The target was a DUF7079 domain-containing protein.

Target sequence: MGEESLENRKQVWVALSELYLDTELQESDFTYMAKILFESSFTFDEIKRIDQYEVFPVLFSNLLSPAGEWAGFNEPILVKNIMKWIETRSKLDIFAVKCIYLFYGKINRSYWKRIEEIYNQIDGESHR

Starting minibinder sequence: PLEIFRSALEFFREEARKNPRDPKLRRLKVLLEKIVAALENGDDPERIEFYMRAFYEAFMEARN

Here is the predicted structure of the unmutated complex.
């Protein structure tokens, strides 16, 4: 994995971390996120897999905490924790994540729907 | 949906068989058994959520 691809992935991690803040996201948040995700050059399917297998396992507990982070995650710590998760996860961990995400991933369904709509609008405009 | 849980349970059972003295793995397997059974029986959504929360917490504890 090249240095530029890793830097793009880190930007995707930080953008997706917004889904796990203990606050209600607004239209301007979705627009900002969709722009960063589009500029990453990952496909939307790749972005969804990055969320499920890289971001969700690290950050989902924040949504279950009554005193979770609401203003923004510390980016160097976030990146360190995601990289540690990726480096240490086993096949068993991946199966567990599949089950957990299948049950809990729907909590962000409306946010994902809006982000995808805006992402596709940006994509359509860039091809005109 | 239920097929994904069943497939995962098969994997956890196999791993628990290979590691019979791992209590954290056994707890994860048992909780997943309860989830699959609850889904197959059409149990109350609150009971299924209780087992899923316990499974997630056990997963996080096993990682520590």

All structures and binding effects described here were computed, and none was measured in an experiment.

The first trial changed Glu49 to Asp and Phe55 to Tyr, both in the binder's third helix. Glu49 had rested on target Phe103, and Phe55 on target Ala96 and Ile100. Computed binding fell sharply, so the starting design remained the incumbent. Both new residues kept those contacts, and Asp49 added a hydrogen bond to target Tyr104. The contacts did not explain the loss, though a tyrosine hydroxyl may be costly to bury against a nonpolar patch.

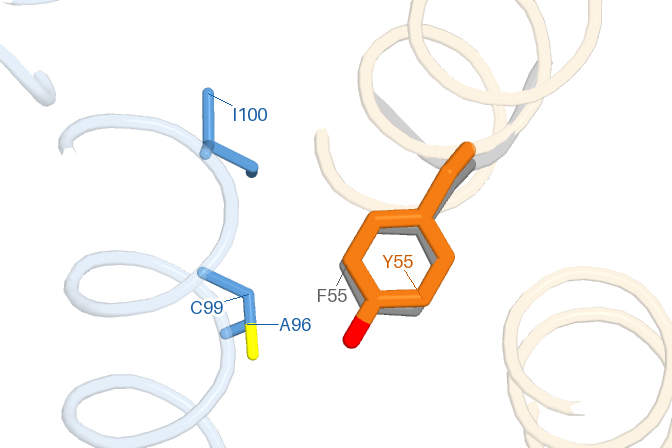
Binder Phe55 to Tyr beside target Ala96, Cys99 and Ile100, with the old side chain gray, the new one orange and target residues blue. In every panel, a dashed line is a polar contact in that particular model; the text follows the consensus of the predictions, so the two can differ.

Next, binder Phe12 went to Leu and Arg63 to Lys. The phenylalanine had covered target Leu92 and Ala96, while the arginine lay against target Trp85, hydrogen-bonded to Thr88 and formed a salt bridge with Asp93. The pair was predicted to weaken binding greatly. The binder could no longer be placed reliably, so any reason is tentative: leucine offers less surface, and lysine keeps the charge without arginine's flat array of hydrogen-bond donors.

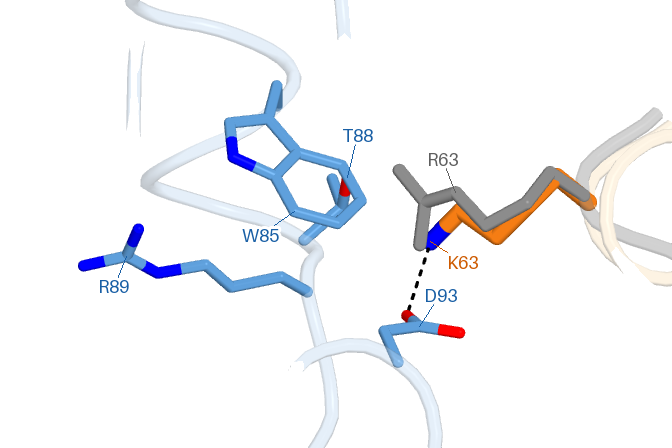
Binder Arg63 to Lys with target Trp85, Thr88, Arg89 and Asp93.

Trial 3 combined Leu28 to His, Leu32 to Ala and Met52 to Thr. In the binder's second helix, Leu28 had no consistent target partner and Leu32 only grazed target Cys99, whereas Met52 sat among target Ile100, Phe103 and Tyr104. Computed binding dropped steeply, leaving no well-defined complex. The changes may have disturbed the binder's own core, its hydrophobic face, or both.

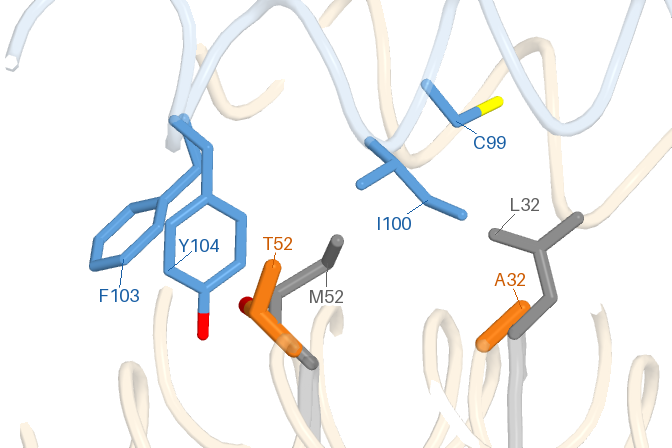
Binder Met52 to Thr and Leu32 to Ala near target Cys99, Ile100, Phe103 and Tyr104.

In trial 4, the binder's Glu15 became Leu and Glu49 became Arg. These glutamates had touched target Leu92 and Phe103, respectively. Predicted binding was much weaker, and the docking was uncertain. Removing two acids and adding a base might have upset the electrostatics, but neither change was isolated.

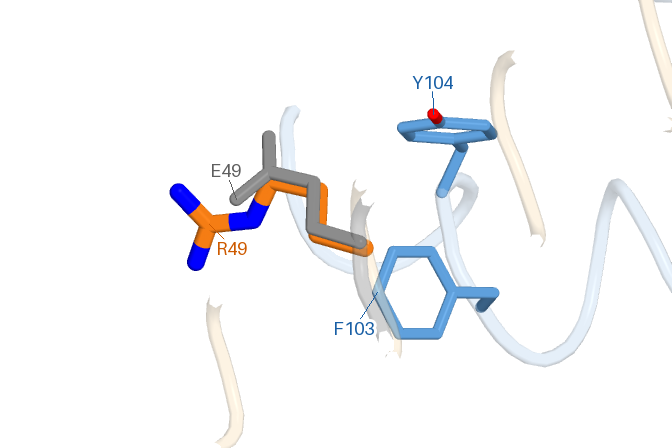
Binder Glu49 to Arg, overlaid on the incumbent's pose, beside target Phe103 and Tyr104.

Trial 5 took binder Phe5 to His and Phe55 to Met. The first ring had lain on target Cys99 and Leu102, the second on target Ala96 and Ile100. A large loss of computed binding followed, with no trustworthy arrangement of the chains. Histidine is more polar and methionine more flexible than phenylalanine, and either could have suited these greasy patches less well.

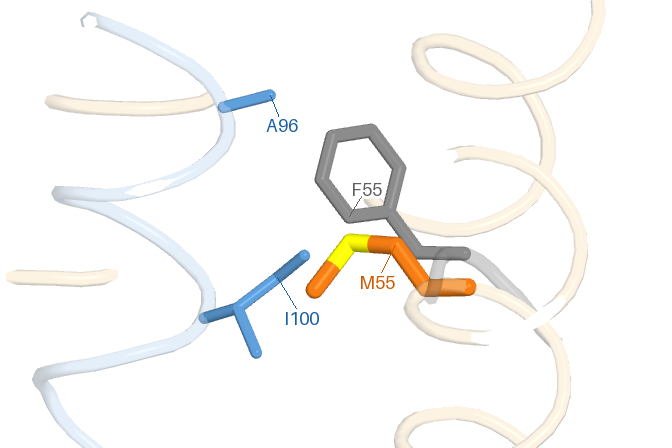
Binder Phe55 to Met next to target Ala96 and Ile100.

Phe5 to Ile, Tyr56 to Ile and Arg63 to Gln made up trial 6. Binder Tyr56 had nestled among target Phe60, Ser61, Leu64 and Ile100, hydrogen-bonding to the Ser61 backbone. Phe5 had met target Cys99 and Leu102, and Arg63 target Trp85, Thr88 and Asp93. The set was predicted to weaken binding severely. Ile5 traded target Cys99 for Phe103, Ile56 reached target Tyr104 but lost Ser61 and Leu64, and Gln63 held only a hydrogen bond to target Asp93. Binder Glu49 and Arg53 also lost contacts, suggesting that the third helix was less well seated.

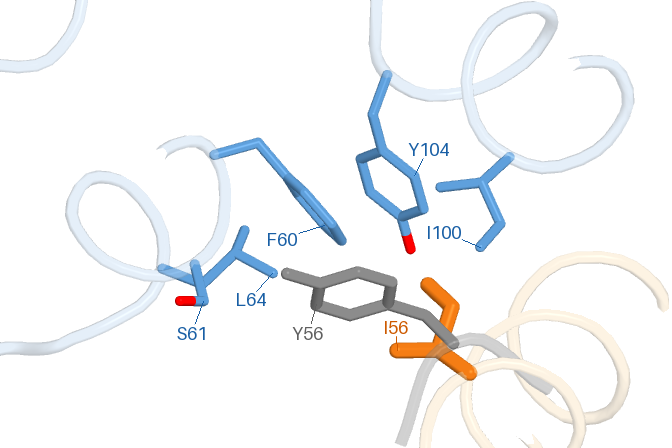
Binder Tyr56 to Ile among target Phe60, Ser61, Leu64, Ile100 and Tyr104.

Trial 7 changed binder Phe5 to Ile, Phe12 to Ala and Tyr56 to Asn, replacing the rings over target Leu102, Leu92 and Phe60, respectively. Computed binding went far down, and no dependable binding mode emerged. Losing three aromatic side chains at once probably removed too much hydrophobic surface.

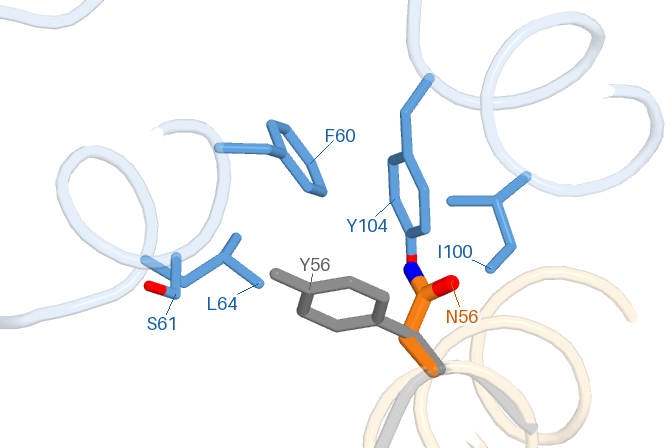
Binder Tyr56 to Asn, overlaid on the incumbent's pose, with target Phe60, Ser61, Leu64, Ile100 and Tyr104.

Trial 8 changed binder Phe11 to Val and Phe59 to Trp. Phe11 had spanned target Lys91, Leu92 and Phe95, and Phe59 had sat among target Trp85, Asp93, Ala96, Val97 and Ile100. The pair was predicted to strengthen binding, and both changes passed into the new incumbent. Trp59 kept the nonpolar neighbours, reached target Pro57 and hydrogen-bonded to target Asp93. Val11 touched only target Phe95, binder Arg53 left target Leu64, and binder Arg63 lost its polar links to target Thr88 and Asp93. An indole, a broad ring with an NH donor, plausibly suited a hydrophobic site edged by an acid, although the valine may also have contributed.

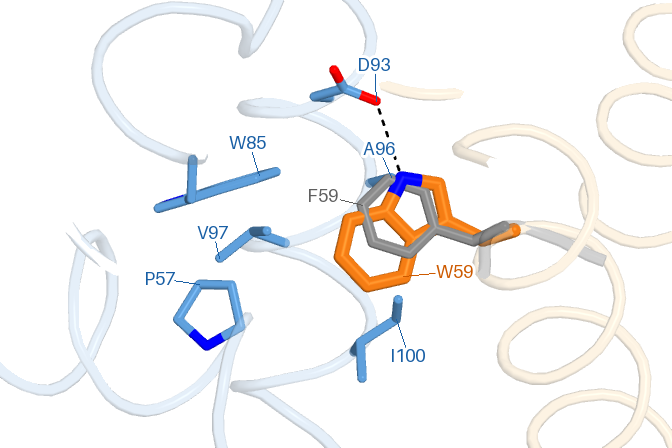
Binder Phe59 to Trp with target Pro57, Trp85, Asp93, Ala96, Val97 and Ile100.

On that background, trial 9 introduced Phe5 to His, Phe12 to Lys and Glu49 to Asp. Binder Phe5 had contacted target Cys99 and Leu102, Phe12 target Leu92, and Glu49 target Phe103. Predicted binding fell a long way, and the binder's position became unclear. The likeliest cause was putting polar or charged groups on the first helix's hydrophobic face.

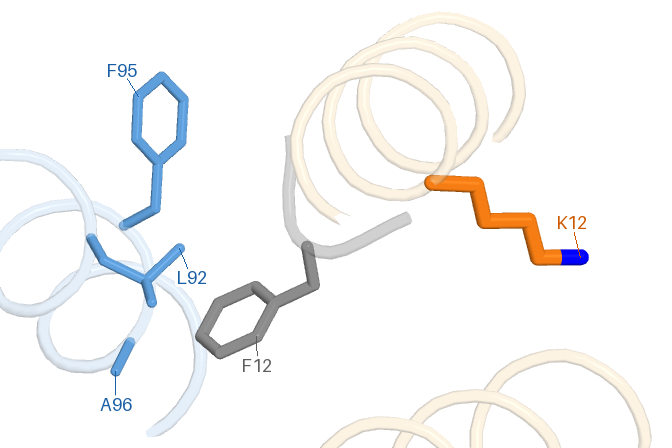
Binder Phe12 to Lys, overlaid on the incumbent's pose, near target Leu92, Phe95 and Ala96.

Trial 10 paired Ala8 to Val with Tyr56 to Phe. Binder Ala8 had touched target Phe95, and Tyr56 had met target Phe60, Leu64 and Ile100 while bonding to the Ser61 backbone. Computed binding was essentially unchanged, and the incumbent stayed. Val8 additionally reached target Cys99, and Phe56 kept the packing without the hydrogen bond. The ring therefore seemed to matter more than its hydroxyl, unless the valine offset a loss.

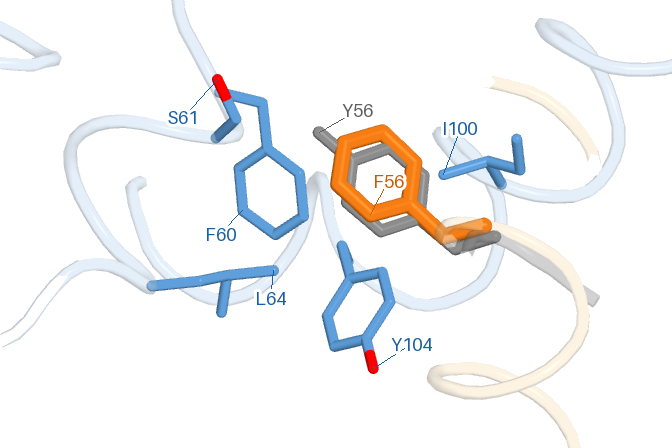
Binder Tyr56 to Phe among target Phe60, Ser61, Leu64, Ile100 and Tyr104.

Binder Glu15 to Pro and Glu49 to Pro came in trial 11, at positions facing target Leu92 and Phe103, respectively. Computed binding went down. Both prolines preserved those contacts, so the cost more likely lay in the helices, where proline cannot donate a backbone hydrogen bond.

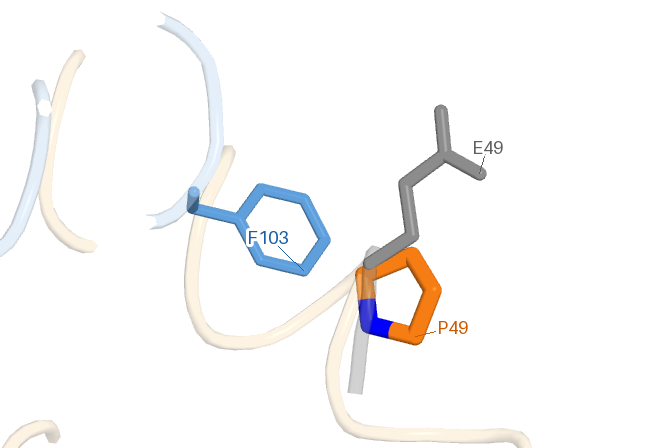
Binder Glu49 to Pro beside target Phe103.

Trial 12 brought together Phe5 to Tyr, Glu49 to Asp and Arg53 to Met. Binder Phe5 had rested on target Cys99 and Leu102, Glu49 had touched target Phe103, and Arg53 had made a backbone hydrogen bond to target Tyr104. Computed binding went up, and this variant became the incumbent. Tyr5 kept its packing and hydrogen-bonded to the target Cys99 backbone. Asp49 gained packing and hydrogen bonds with target Tyr104, while Met53 kept the backbone bond and lay against target Leu64 and Tyr104. Binder Arg63 also recovered its bond to target Thr88. A closer fit around that target tyrosine may have helped, but no single change could be credited, and Asp49 had also appeared in two losing variants.

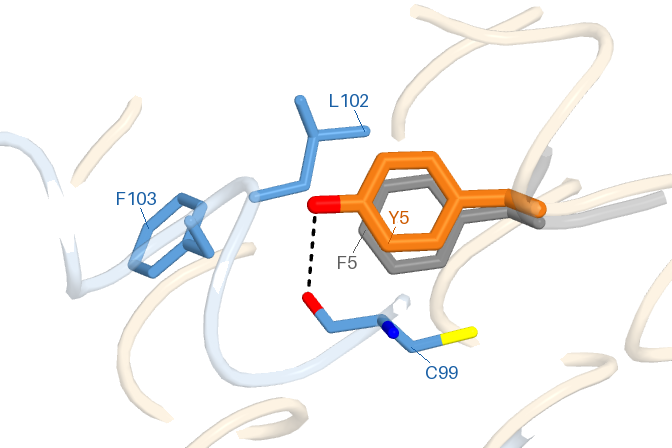
Binder Phe5 to Tyr with target Cys99, Leu102 and Phe103.

In trial 13, binder Ile4, which touched target Leu102, went to Thr, and Glu15, which touched target Leu92, went to Ala. Predicted binding held about level, and neither change was kept. The smaller residues retained the same partners, suggesting that neither position needed its full side chain.

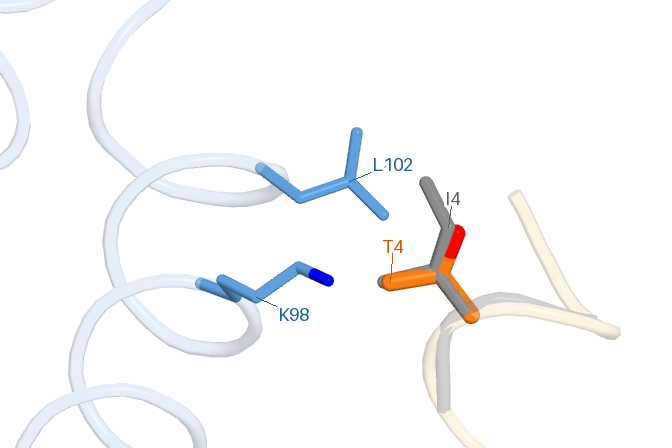
Binder Ile4 to Thr near target Lys98 and Leu102.

Trial 14 changed binder Glu15 to Ser and Met52 to Tyr. The glutamate had bordered target Leu92, and the methionine had fitted among target Ile100, Phe103 and Tyr104. These changes were predicted to weaken binding substantially. Ser15 kept its partner, but Tyr52 retained only target Phe103, which binder Ile48 no longer touched. A rigid ring probably could not follow methionine into that recess.

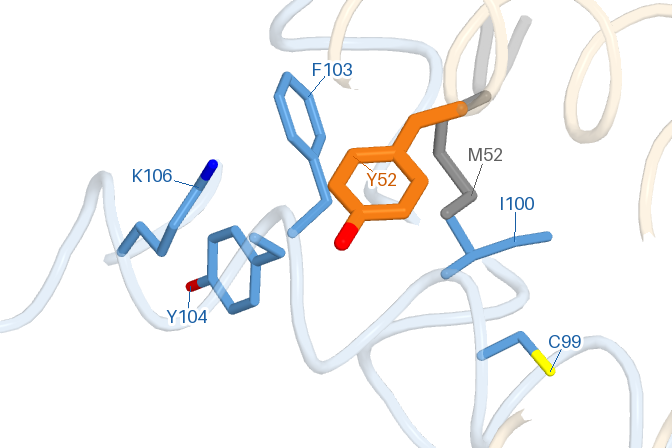
Binder Met52 to Tyr with target Cys99, Ile100, Phe103, Tyr104 and Lys106.

Trial 15 returned binder Tyr5 to Phe and changed Tyr56 to Met. Besides their nonpolar contacts, the tyrosines had hydrogen-bonded to the target backbone at Cys99 and Ser61, respectively. Computed binding declined. Their packing largely survived, but both bonds vanished, as did those from binder Asp49 to target Tyr104. Since Phe56 had been tolerated, the missing ring at 56 or the missing hydroxyl at 5 seemed the likelier cause.

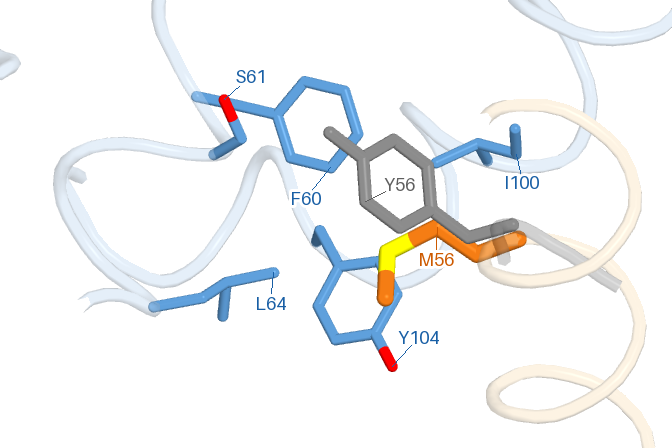
Binder Tyr56 to Met among target Phe60, Ser61, Leu64, Ile100 and Tyr104.

Ala16 to Val, Pro45 to Glu and Glu57 to Phe formed trial 16. Binder Pro45 had just brushed target Phe103, and the other two had no lasting target contact. The combination was predicted to weaken binding. Phe57 reached target Leu64, while Val16 and Glu45 found no steady partner. Elsewhere some contacts formed, but binder Phe12 left target Ala96 and binder Ile48 left target Phe103, perhaps reflecting a less favorable seating.

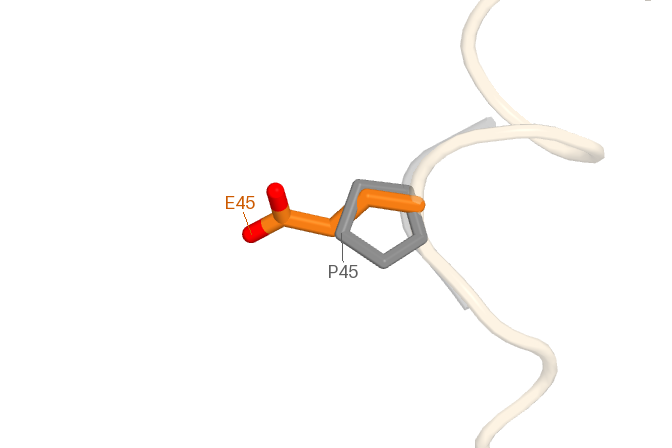
Binder Pro45 to Glu, with no target residue near enough to draw.

Trial 17 combined binder Ile4 to Thr, at the contact with target Leu102, and Pro45 to Glu, at the fringe of target Phe103. There was no appreciable shift in computed binding, and the incumbent stood. Thr4 kept its partner, while Glu45 lay against target Phe103 and formed a salt bridge with Lys106. Such an ion pair at the rim may barely repay the cost of shedding water.

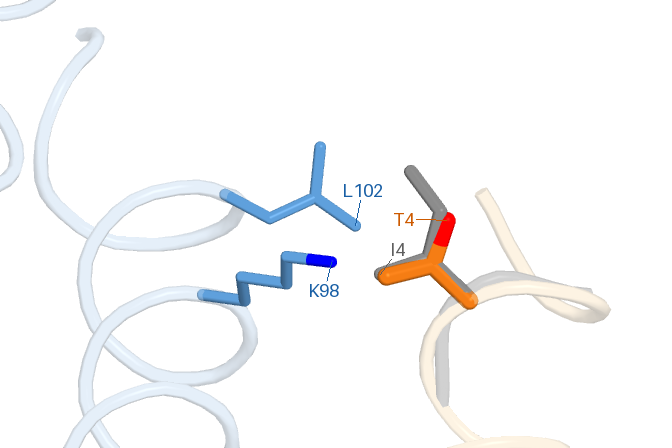
Binder Ile4 to Thr beside target Lys98 and Leu102.

The best design overall came from trial 12 and carried Phe5 to Tyr, Phe11 to Val, Glu49 to Asp, Arg53 to Met and Phe59 to Trp. It was predicted to bind more strongly than the start, through a confidently modelled interface.

Final sequence: PLEIYRSALEVFREEARKNPRDPKLRRLKVLLEKIVAALENGDDPERIDFYMMAFYEAWMEARN

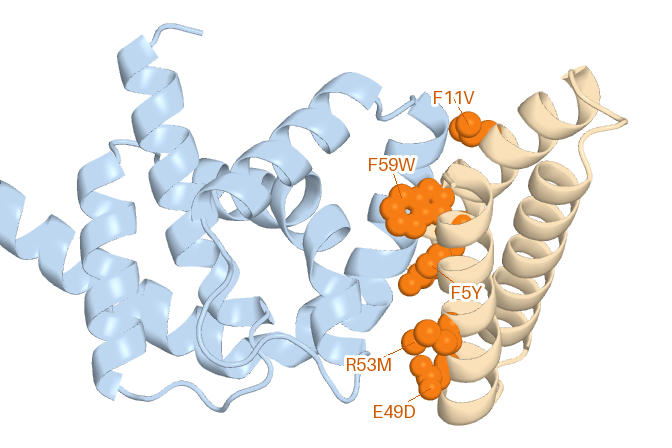
The final complex, with the target pale blue, the binder pale orange and side chains that differ from the start as orange spheres.

The predictions favored a broad hydrophobic face built from the binder's first and third helices, supplemented by hydrogen bonds. On the third helix, that meant flexible Met52 among target Ile100, Phe103 and Tyr104, Phe55 over target Ala96, an aromatic ring at 56 against target Phe60 and Leu64, and Trp59 joining target Trp85 and Asp93. Binder Asp49 and Met53 flanked target Tyr104, and binder Arg63 engaged target Thr88 and Asp93 in the final model. On the first helix, the favored residues were Tyr5 at target Cys99 and Phe12 at target Leu92, while binder positions 4, 11 and 15 could accept smaller side chains.

Because every trial combined changes, these assignments remained inferences. Taken together, the predictions argued against replacing the binder's rings at 5, 12, 55 and 56 with smaller or strongly polar groups, putting a short or bulky residue at 52, shortening Arg63, or introducing proline within the contacting helices. Extra contacts alone did not reliably raise computed binding.